# Refining a minibinder against a Paenibacillus nucleoside hydrolase

The surface covered by the starting binder was an exposed strand edge on a nucleoside hydrolase from Paenibacillus, flanked by loops and helices bearing nonpolar side chains. All structures and outcomes described here were computed, and none was measured.

Target sequence: MPESKKIRLIINTDAKNEADDQYAIVHALLTPRFNLKGIIAAHFGERRTTASMQESYDEIINLLDLMNMNDEVPVFKGTERSIPNENTPTMSEGAELIIREAMLDDRQPLYVIFLGAITDLASAYLACPEIAGRFTAVWIGGGPWPNGDFEFNLSNDIAAANVVFRSNIPLWVISRTYFYLVSSITKLVSRMY

Starting binder, 63 residues: MKLIRFIFPTKRPLTDEEVEEILRGLQGFLYEIIVEPNPDIEINVNIWTDGNTTFYDFYVQKK

Modelled complex:
Amino acid sequence: MPESKKIRLIINTDAKNEADDQYAIVHALLTPRFNLKGIIAAHFGERRTTASMQESYDEIINLLDLMNMNDEVPVFKGTERSIPNENTPTMSEGAELIIREAMLDDRQPLYVIFLGAITDLASAYLACPEIAGRFTAVWIGGGPWPNGDFEFNLSNDIAAANVVFRSNIPLWVISRTYFYLVSSITKLVSRMY
Amino acid sequence: MKLIRFIFPTKRPLTDEEVEEILRGLQGFLYEIIVEPNPDIEINVNIWTDGNTTFYDFYVQKK
Repeated sequence: MPESKKIRLIINTDAKNEADDQYAIVHALLTPRFNLKGIIAAHFGERRTTASMQESYDEIINLLDLMNMNDEVPVFKGTERSIPNENTPTMSEGAELIIREAMLDDRQPLYVIFLGAITDLASAYLACPEIAGRFTAVWIGGGPWPNGDFEFNLSNDIAAANVVFRSNIPLWVISRTYFYLVSSITKLVSRMY
Repeated sequence: MKLIRFIFPTKRPLTDEEVEEILRGLQGFLYEIIVEPNPDIEINVNIWTDGNTTFYDFYVQKK
């Protein structure tokens, strides 16, 4: 795949929750069109554990170990919990990666995929609003149809969701409820580019 | 101008009633997020396929 036809990709994932996230990571790693700049471990709230981001991190590392790919793609820690309010960022290695890649003068378009809570994007934007318009955010949300529920990914950080929806960041929200596996989102991004 | 796309992948064509129900749901959701009085929101639908999956692609723009 020629470098001029590749896209830059960042995947933010709560990998501990479901096997679908793991398949999305594997597809991204094996897709020649993607220049995968990093995988960000996302929190999934505090209802089941106080260490949800770390659990996601450990799962991503375990997946890369199983694939013998630990040295092929960097893994970054996201924020440990939701932002405290809509005006206060909580910086993380993941938020810093998003800012760094968005602010690069790079001809390869940037897509940032969120498979869980959108906390790290909200924090990156609050800390550096200039990133808006320099990438496309792609978010797996619940669908409203037939009785879709946006709440499971939104409920992990409602304040962050509000920040992102009110920002100027281009946003694709993809419904999970229409028989579409999360593992296919990276295929979708590749085809729409 | 903000561009939001709500993308609904399906295994079958949706009826007009199903599309309208999604549209009404999106309109209600967007009013909750967009708190400005009397927002001028335009929603357009583009339908496309990758061979196995049909995508109902709702483009949302504020003018």

The binder's first strand paired with the target backbone at L171, V173 and S175. Its helix lay against target W145, F150 and F165, while its other strands reached target L188, R191 and M192. Each step altered the parent sequence, meaning the best design up to that point, and was compared with it.

## Step 1: I4→L + D50→S

Binder I4, in the first strand, rested against target F165, and D50, in the second, touched target R191. For the I4→L + D50→S variant, predicted binding deteriorated sharply, and the parent was kept.

The variant could not be placed reliably on the target. Leucine suits strands less well than isoleucine, and serine lacks a charge to attract arginine, so either change may have been responsible.

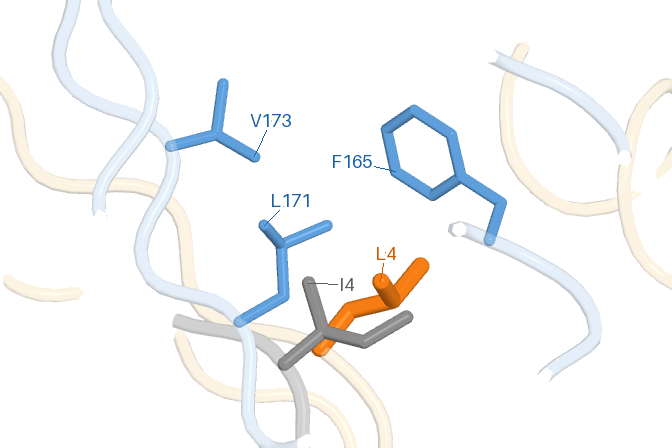
I4→L overlaid on the parent's pose near target F165, L171 and V173, with the old side chain gray, the new one orange and target residues blue. Only one of the repeated predictions is pictured each time, with dashes for its possible hydrogen bonds; a bond that most other predictions lack is treated as absent in the text.

## Step 2: R5→F + E18→Q

Binder R5 hydrogen-bonded through its backbone to target L171 and V173 and lay against target W172. E18, in the helix, had no lasting contact. The double substitution greatly reduced predicted affinity and was discarded.

No dependable binding pose emerged. The interface position of R5 made it the likelier cause, although the changes were not separated.

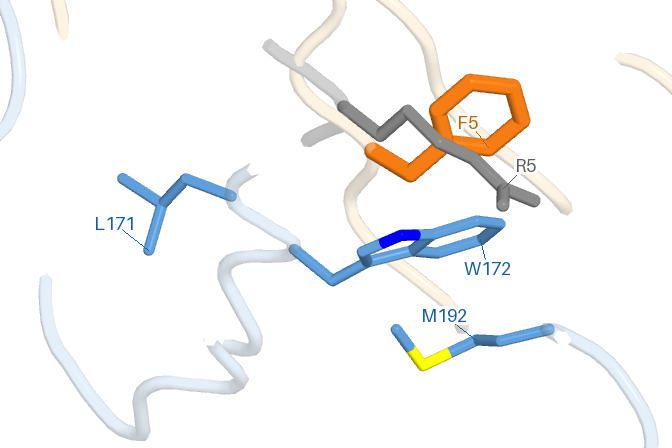
R5→F near target L171, W172 and M192.

## Step 3: K11→E

Binder K11, in the loop after the first strand, only grazed target Y178. Applied to the parent sequence, K11→E favored binding in the prediction and was carried forward.

The glutamate touched and hydrogen-bonded to target Y180, plausibly securing the loop, since a carboxylate is a good hydrogen-bond acceptor. Binder I7 and W48 also left target M192, with I7 meeting L188 and W48 meeting K187 and R191.

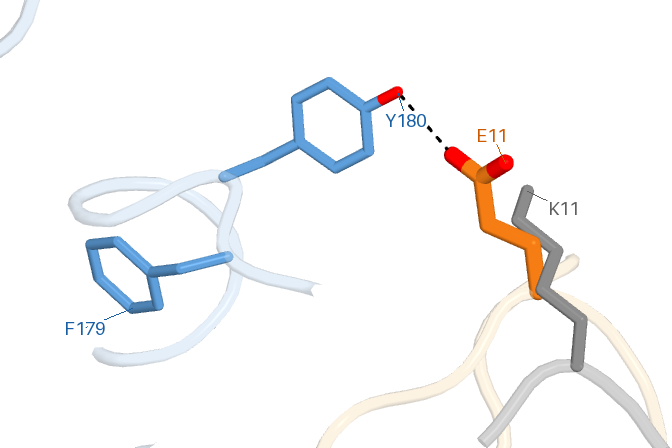
K11→E beside target F179 and Y180.

## Step 4: R5→L + F8→L

Binder R5 paired with the target strand beside W172, and F8 leaned on target S175. With R5→L + F8→L, computed binding went down steeply, so the parent stayed.

The modelled complex was too uncertain to show contacts. Leucine offers neither arginine's charge nor phenylalanine's flat ring, and either loss could have mattered.

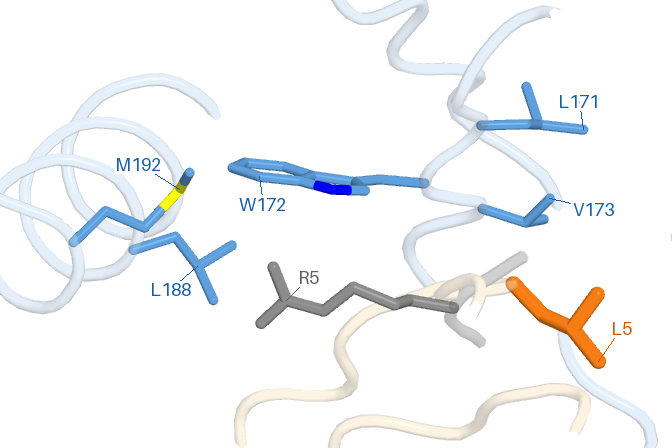
R5→L overlaid on the parent's pose near target L171, W172, V173, L188 and M192.

## Step 5: E32→R

Binder E32, in the helix, had no regular partner on the target. The E32→R variant was predicted to bind about as well as the parent and was not adopted.

Arginine found no partner either, which probably explains why the charge reversal mattered so little. Binder K2 lost its hydrogen bonds to the target backbone without an evident cost.

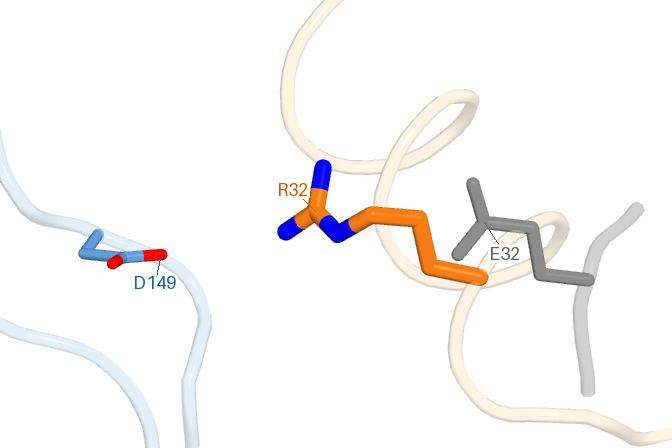
E32→R with target D149.

## Step 6: L3→I + R5→E

Binder L3 and R5 both bonded to the backbone of target L171, and R5 also met V173 and W172. L3→I + R5→E seemed to diminish predicted affinity severely, and the parent was retained.

No trustworthy pose was found. Both new residues could in principle form the same backbone bonds, suggesting that side chains mattered here too, perhaps the positive charge beside the target's tryptophan.

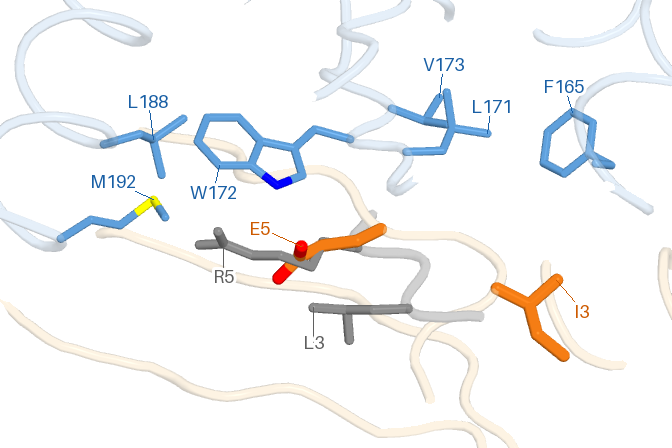
R5→E and L3→I overlaid on the parent's pose near target F165, L171, W172 and V173.

## Step 7: L26→N

Binder L26, in the helix, sat against target F150. For the L26→N variant, modelled binding deteriorated markedly, and the change was dropped.

Asparagine merely brushed target G143. The binder moved, and its F29 lost target F165. A polar amide was probably a poor replacement for leucine against this nonpolar patch.

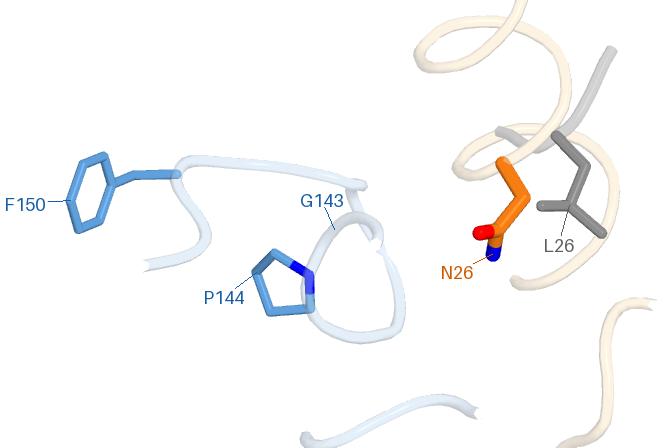
L26→N near target G143, P144 and F150.

## Step 8: I22→V + F55→L

Binder I22, in the helix, touched target P144 and W145. F55, in the third strand, covered target S184, K187 and L188. The paired substitution reduced predicted affinity and was not kept.

Of those target contacts, V22 retained only W145 and L55 only L188. Both smaller side chains covered less surface, a loss that a new salt bridge from binder D50 to target K187 apparently could not offset.

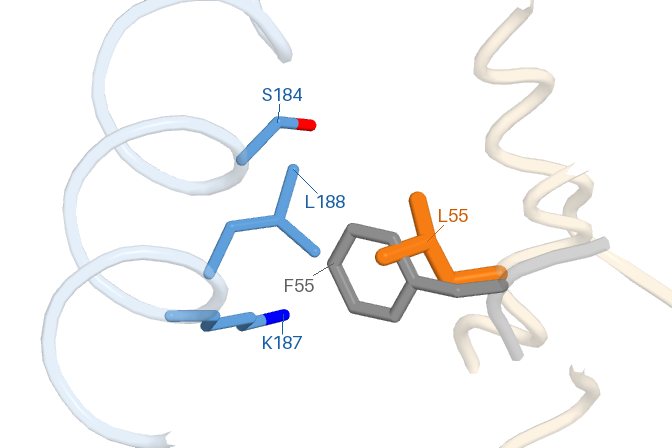
F55→L beside target S184, K187 and L188.

## Step 9: F8→S + E18→I

Binder F8 contacted target S175, whereas E18 had no settled contact. Applied to the parent sequence, F8→S + E18→I strongly disfavored predicted binding and was set aside.

The binder's placement became uncertain. Removing a large ring from the pairing strand was a plausible cause, though a contribution from I18 could not be excluded.

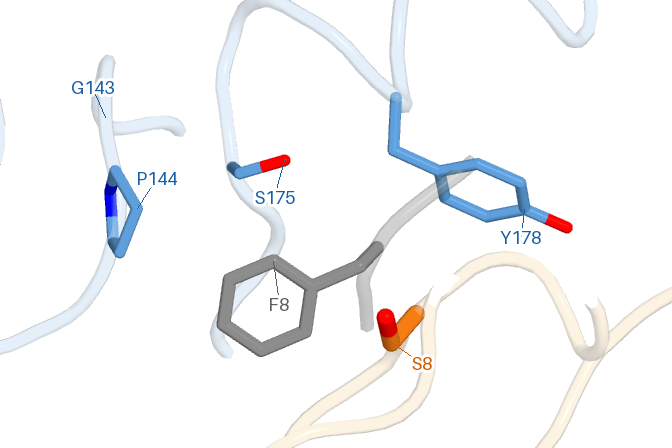
F8→S near target G143, P144, S175 and Y178.

## Step 10: R5→K

Binder R5 still joined the target strand and lay against W172. With R5→K alone, computed binding went down, and arginine stayed.

Lysine kept the same contacts, so these did not explain the decline, although binder F29 lost target L154 and W48 lost target K187. Positive charge alone seemed insufficient. Arginine's flat guanidinium group may stack better against tryptophan.

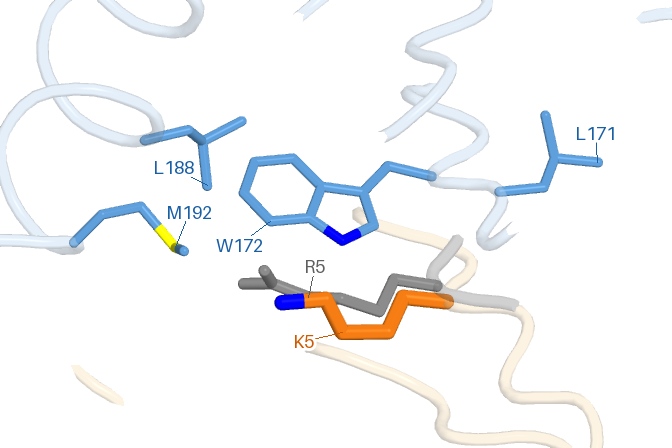
R5→K near target L171, W172, L188 and M192.

## Step 11: W48→E

Binder W48, in the second strand, spread across target K187, L188 and R191. The W48→E variant was predicted to bind worse, leaving the parent in place.

Glutamate formed a salt bridge with target R191 but gave up the broader contact, and binder T53 lost a hydrogen bond to target K187. An exposed ion pair was probably worth less than the surface tryptophan had covered.

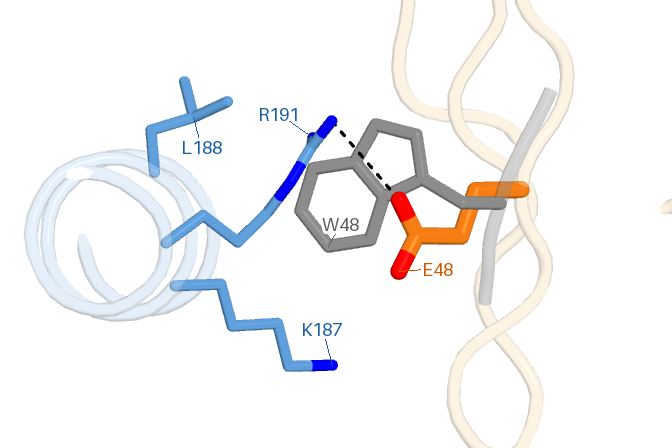
W48→E facing target K187, L188 and R191.

## Step 12: K2→Y

Binder K2, at the start of the first strand, touched target F165 and hydrogen-bonded to the backbone of V164, S167 and I169. K2→Y seemed to enhance predicted affinity, and the variant became the parent.

Tyrosine bonded to the backbone of target F165 and S167 and lay along S167 and N168. Binder L30 reached target F165, and P9 gained a backbone hydrogen bond to target T177, while W48 lost its contacts with target K187, L188 and R191. The ring may have seated the strand's end more snugly.

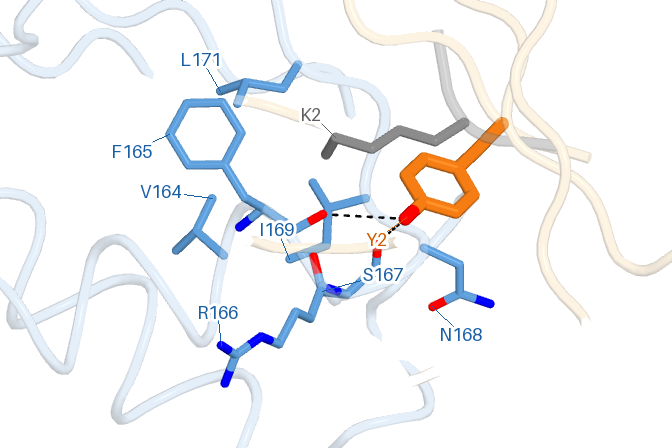
K2→Y beside target residues V164 to I169.

## Step 13: Y2→T + E11→Y

Binder Y2 held the target at F165, S167 and N168, while E11 by now only skimmed target Y178. For the Y2→T + E11→Y variant, predicted binding deteriorated greatly, and both changes were discarded.

Neither new residue kept a hold on the target, and binder L30 and I34 came away from target F165. Loosening at both ends of the pairing strand may have caused the decline.

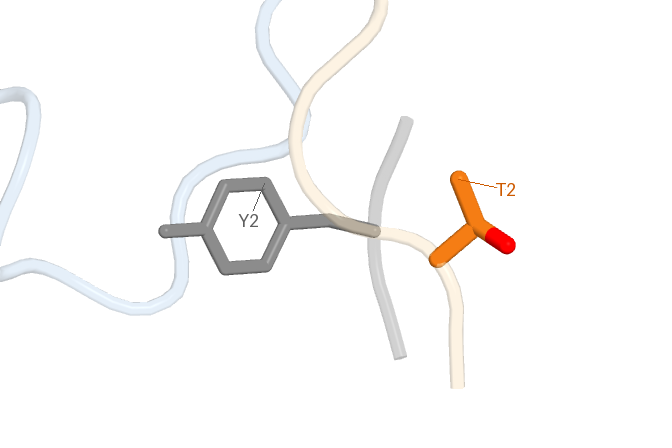
Y2→T with the old binder overlaid on the new pose, where no target residue is close enough to be drawn.

## Step 14: E32→R + I33→T

Binder E32 remained unengaged, while its helix neighbor I33 touched target F165 and made a backbone hydrogen bond to target R166. This double substitution enhanced predicted affinity, and both changes were carried forward.

T33 kept the hydrogen bond but lost target F165, R32 had no stable partner, and binder F29 lost target F152. The contacts therefore did not explain the gain. The neutral result for E32→R in step 5 hinted at threonine, but came from a different parent.

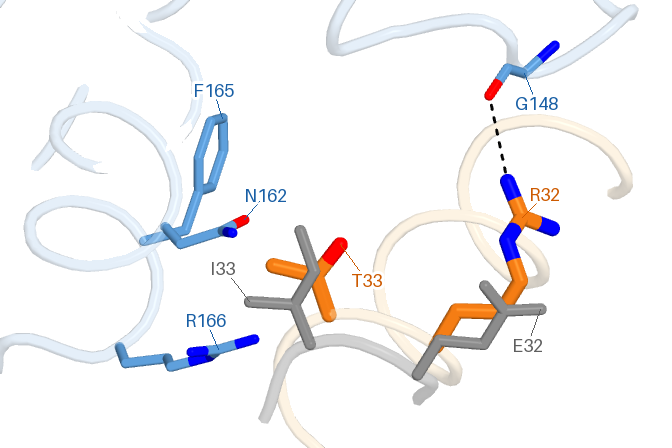
I33→T and E32→R with target G148, N162, F165 and R166.

## Step 15: Y2→V + L26→Y

Binder Y2 bonded to the backbone of target F165 and S167, and L26 now rested on target W145. Applied to the parent sequence, Y2→V + L26→Y favored predicted binding, giving a new parent.

V2 exchanged those hydrogen bonds for close contact with target N168, I169 and P170, and Y26 settled against target P144. Binder F8 also reached target T177, and E21 reached target N147. Valine suits strands and aromatic rings stack well on proline, so either change may have helped.

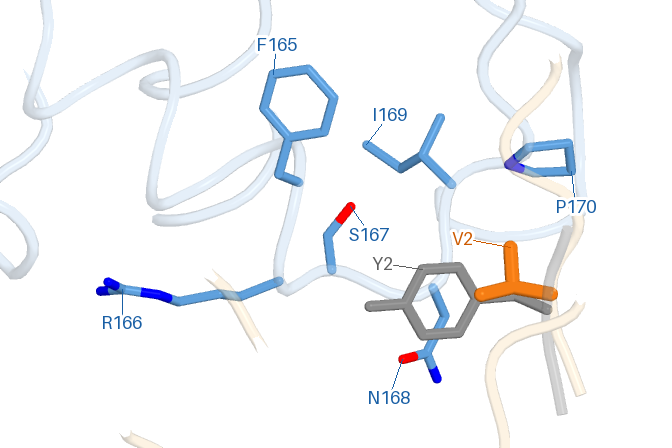
Y2→V beside target residues F165 to P170.

## Step 16: R5→Y + I34→V

Binder R5 lay against target W172 within the strand pairing, and I34, in the helix, touched target F165. With R5→Y + I34→V, computed binding went down substantially, and the parent was kept.

Both new residues retained their partners, but the binder shifted. Its V2 lost target N168 and P170, and its F8 lost target T177. Either change may have disturbed the fit along the strand.

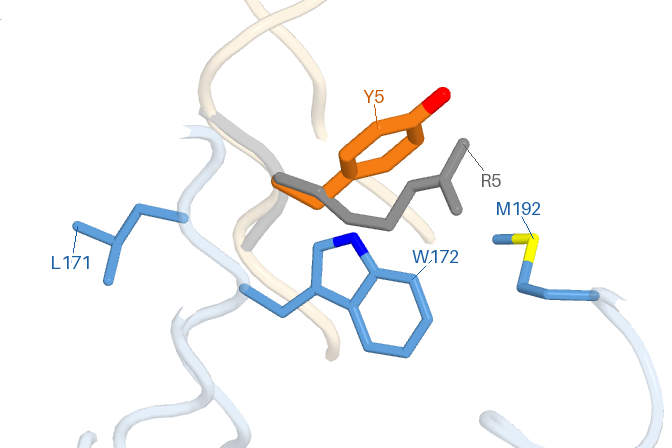
R5→Y near target L171, W172 and M192.

## The resulting design

The best design came from step 15 and carried K2→V + K11→E + L26→Y + E32→R + I33→T. It was predicted to bind far better than the start, with a confidently modelled interface.

Final binder: MVLIRFIFPTERPLTDEEVEEILRGYQGFLYRTIVEPNPDIEINVNIWTDGNTTFYDFYVQKK

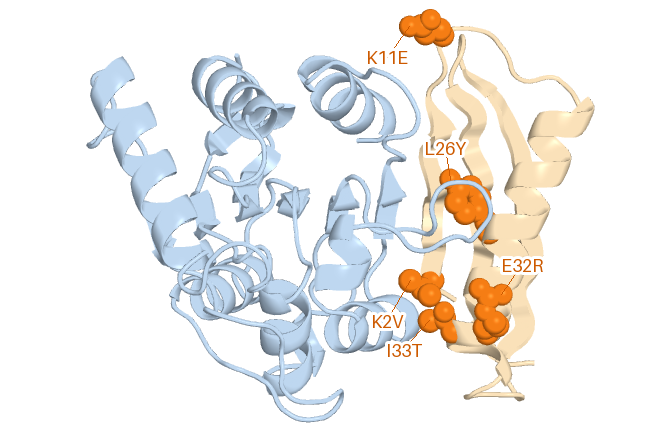
The final complex, with the target pale blue, the binder pale orange and side chains that differ from the start as orange spheres.

## What this target wants from a binder

The predictions favored a strand whose positions 3, 5 and 7 paired with the backbone of target L171, V173 and S175. Arginine was preferred at binder position 5, beside target W172. Every variant replacing it fared worse, though only lysine was tested alone. Variants lacking binder F8 also fared badly, always with a second change present.

Around that strand, the predictions favored nonpolar coverage: binder I4, F6, F29, L30 and I34 against target F165, I7 against target W172 and I174, and W48 and F55 over the target helix bearing L188 and M192. Binder position 2 accepted tyrosine or valine, and position 26 accepted leucine or tyrosine.

Polar contacts lay at the edges, with binder T33 bonding to target R166 and D50 pairing with target R191. Binder E11 helped when introduced, although its bond to target Y180 did not persist. The predictions argued against asparagine at binder position 26, shrinking I22 and F55 together, and trading the broad ring of W48 for a salt bridge.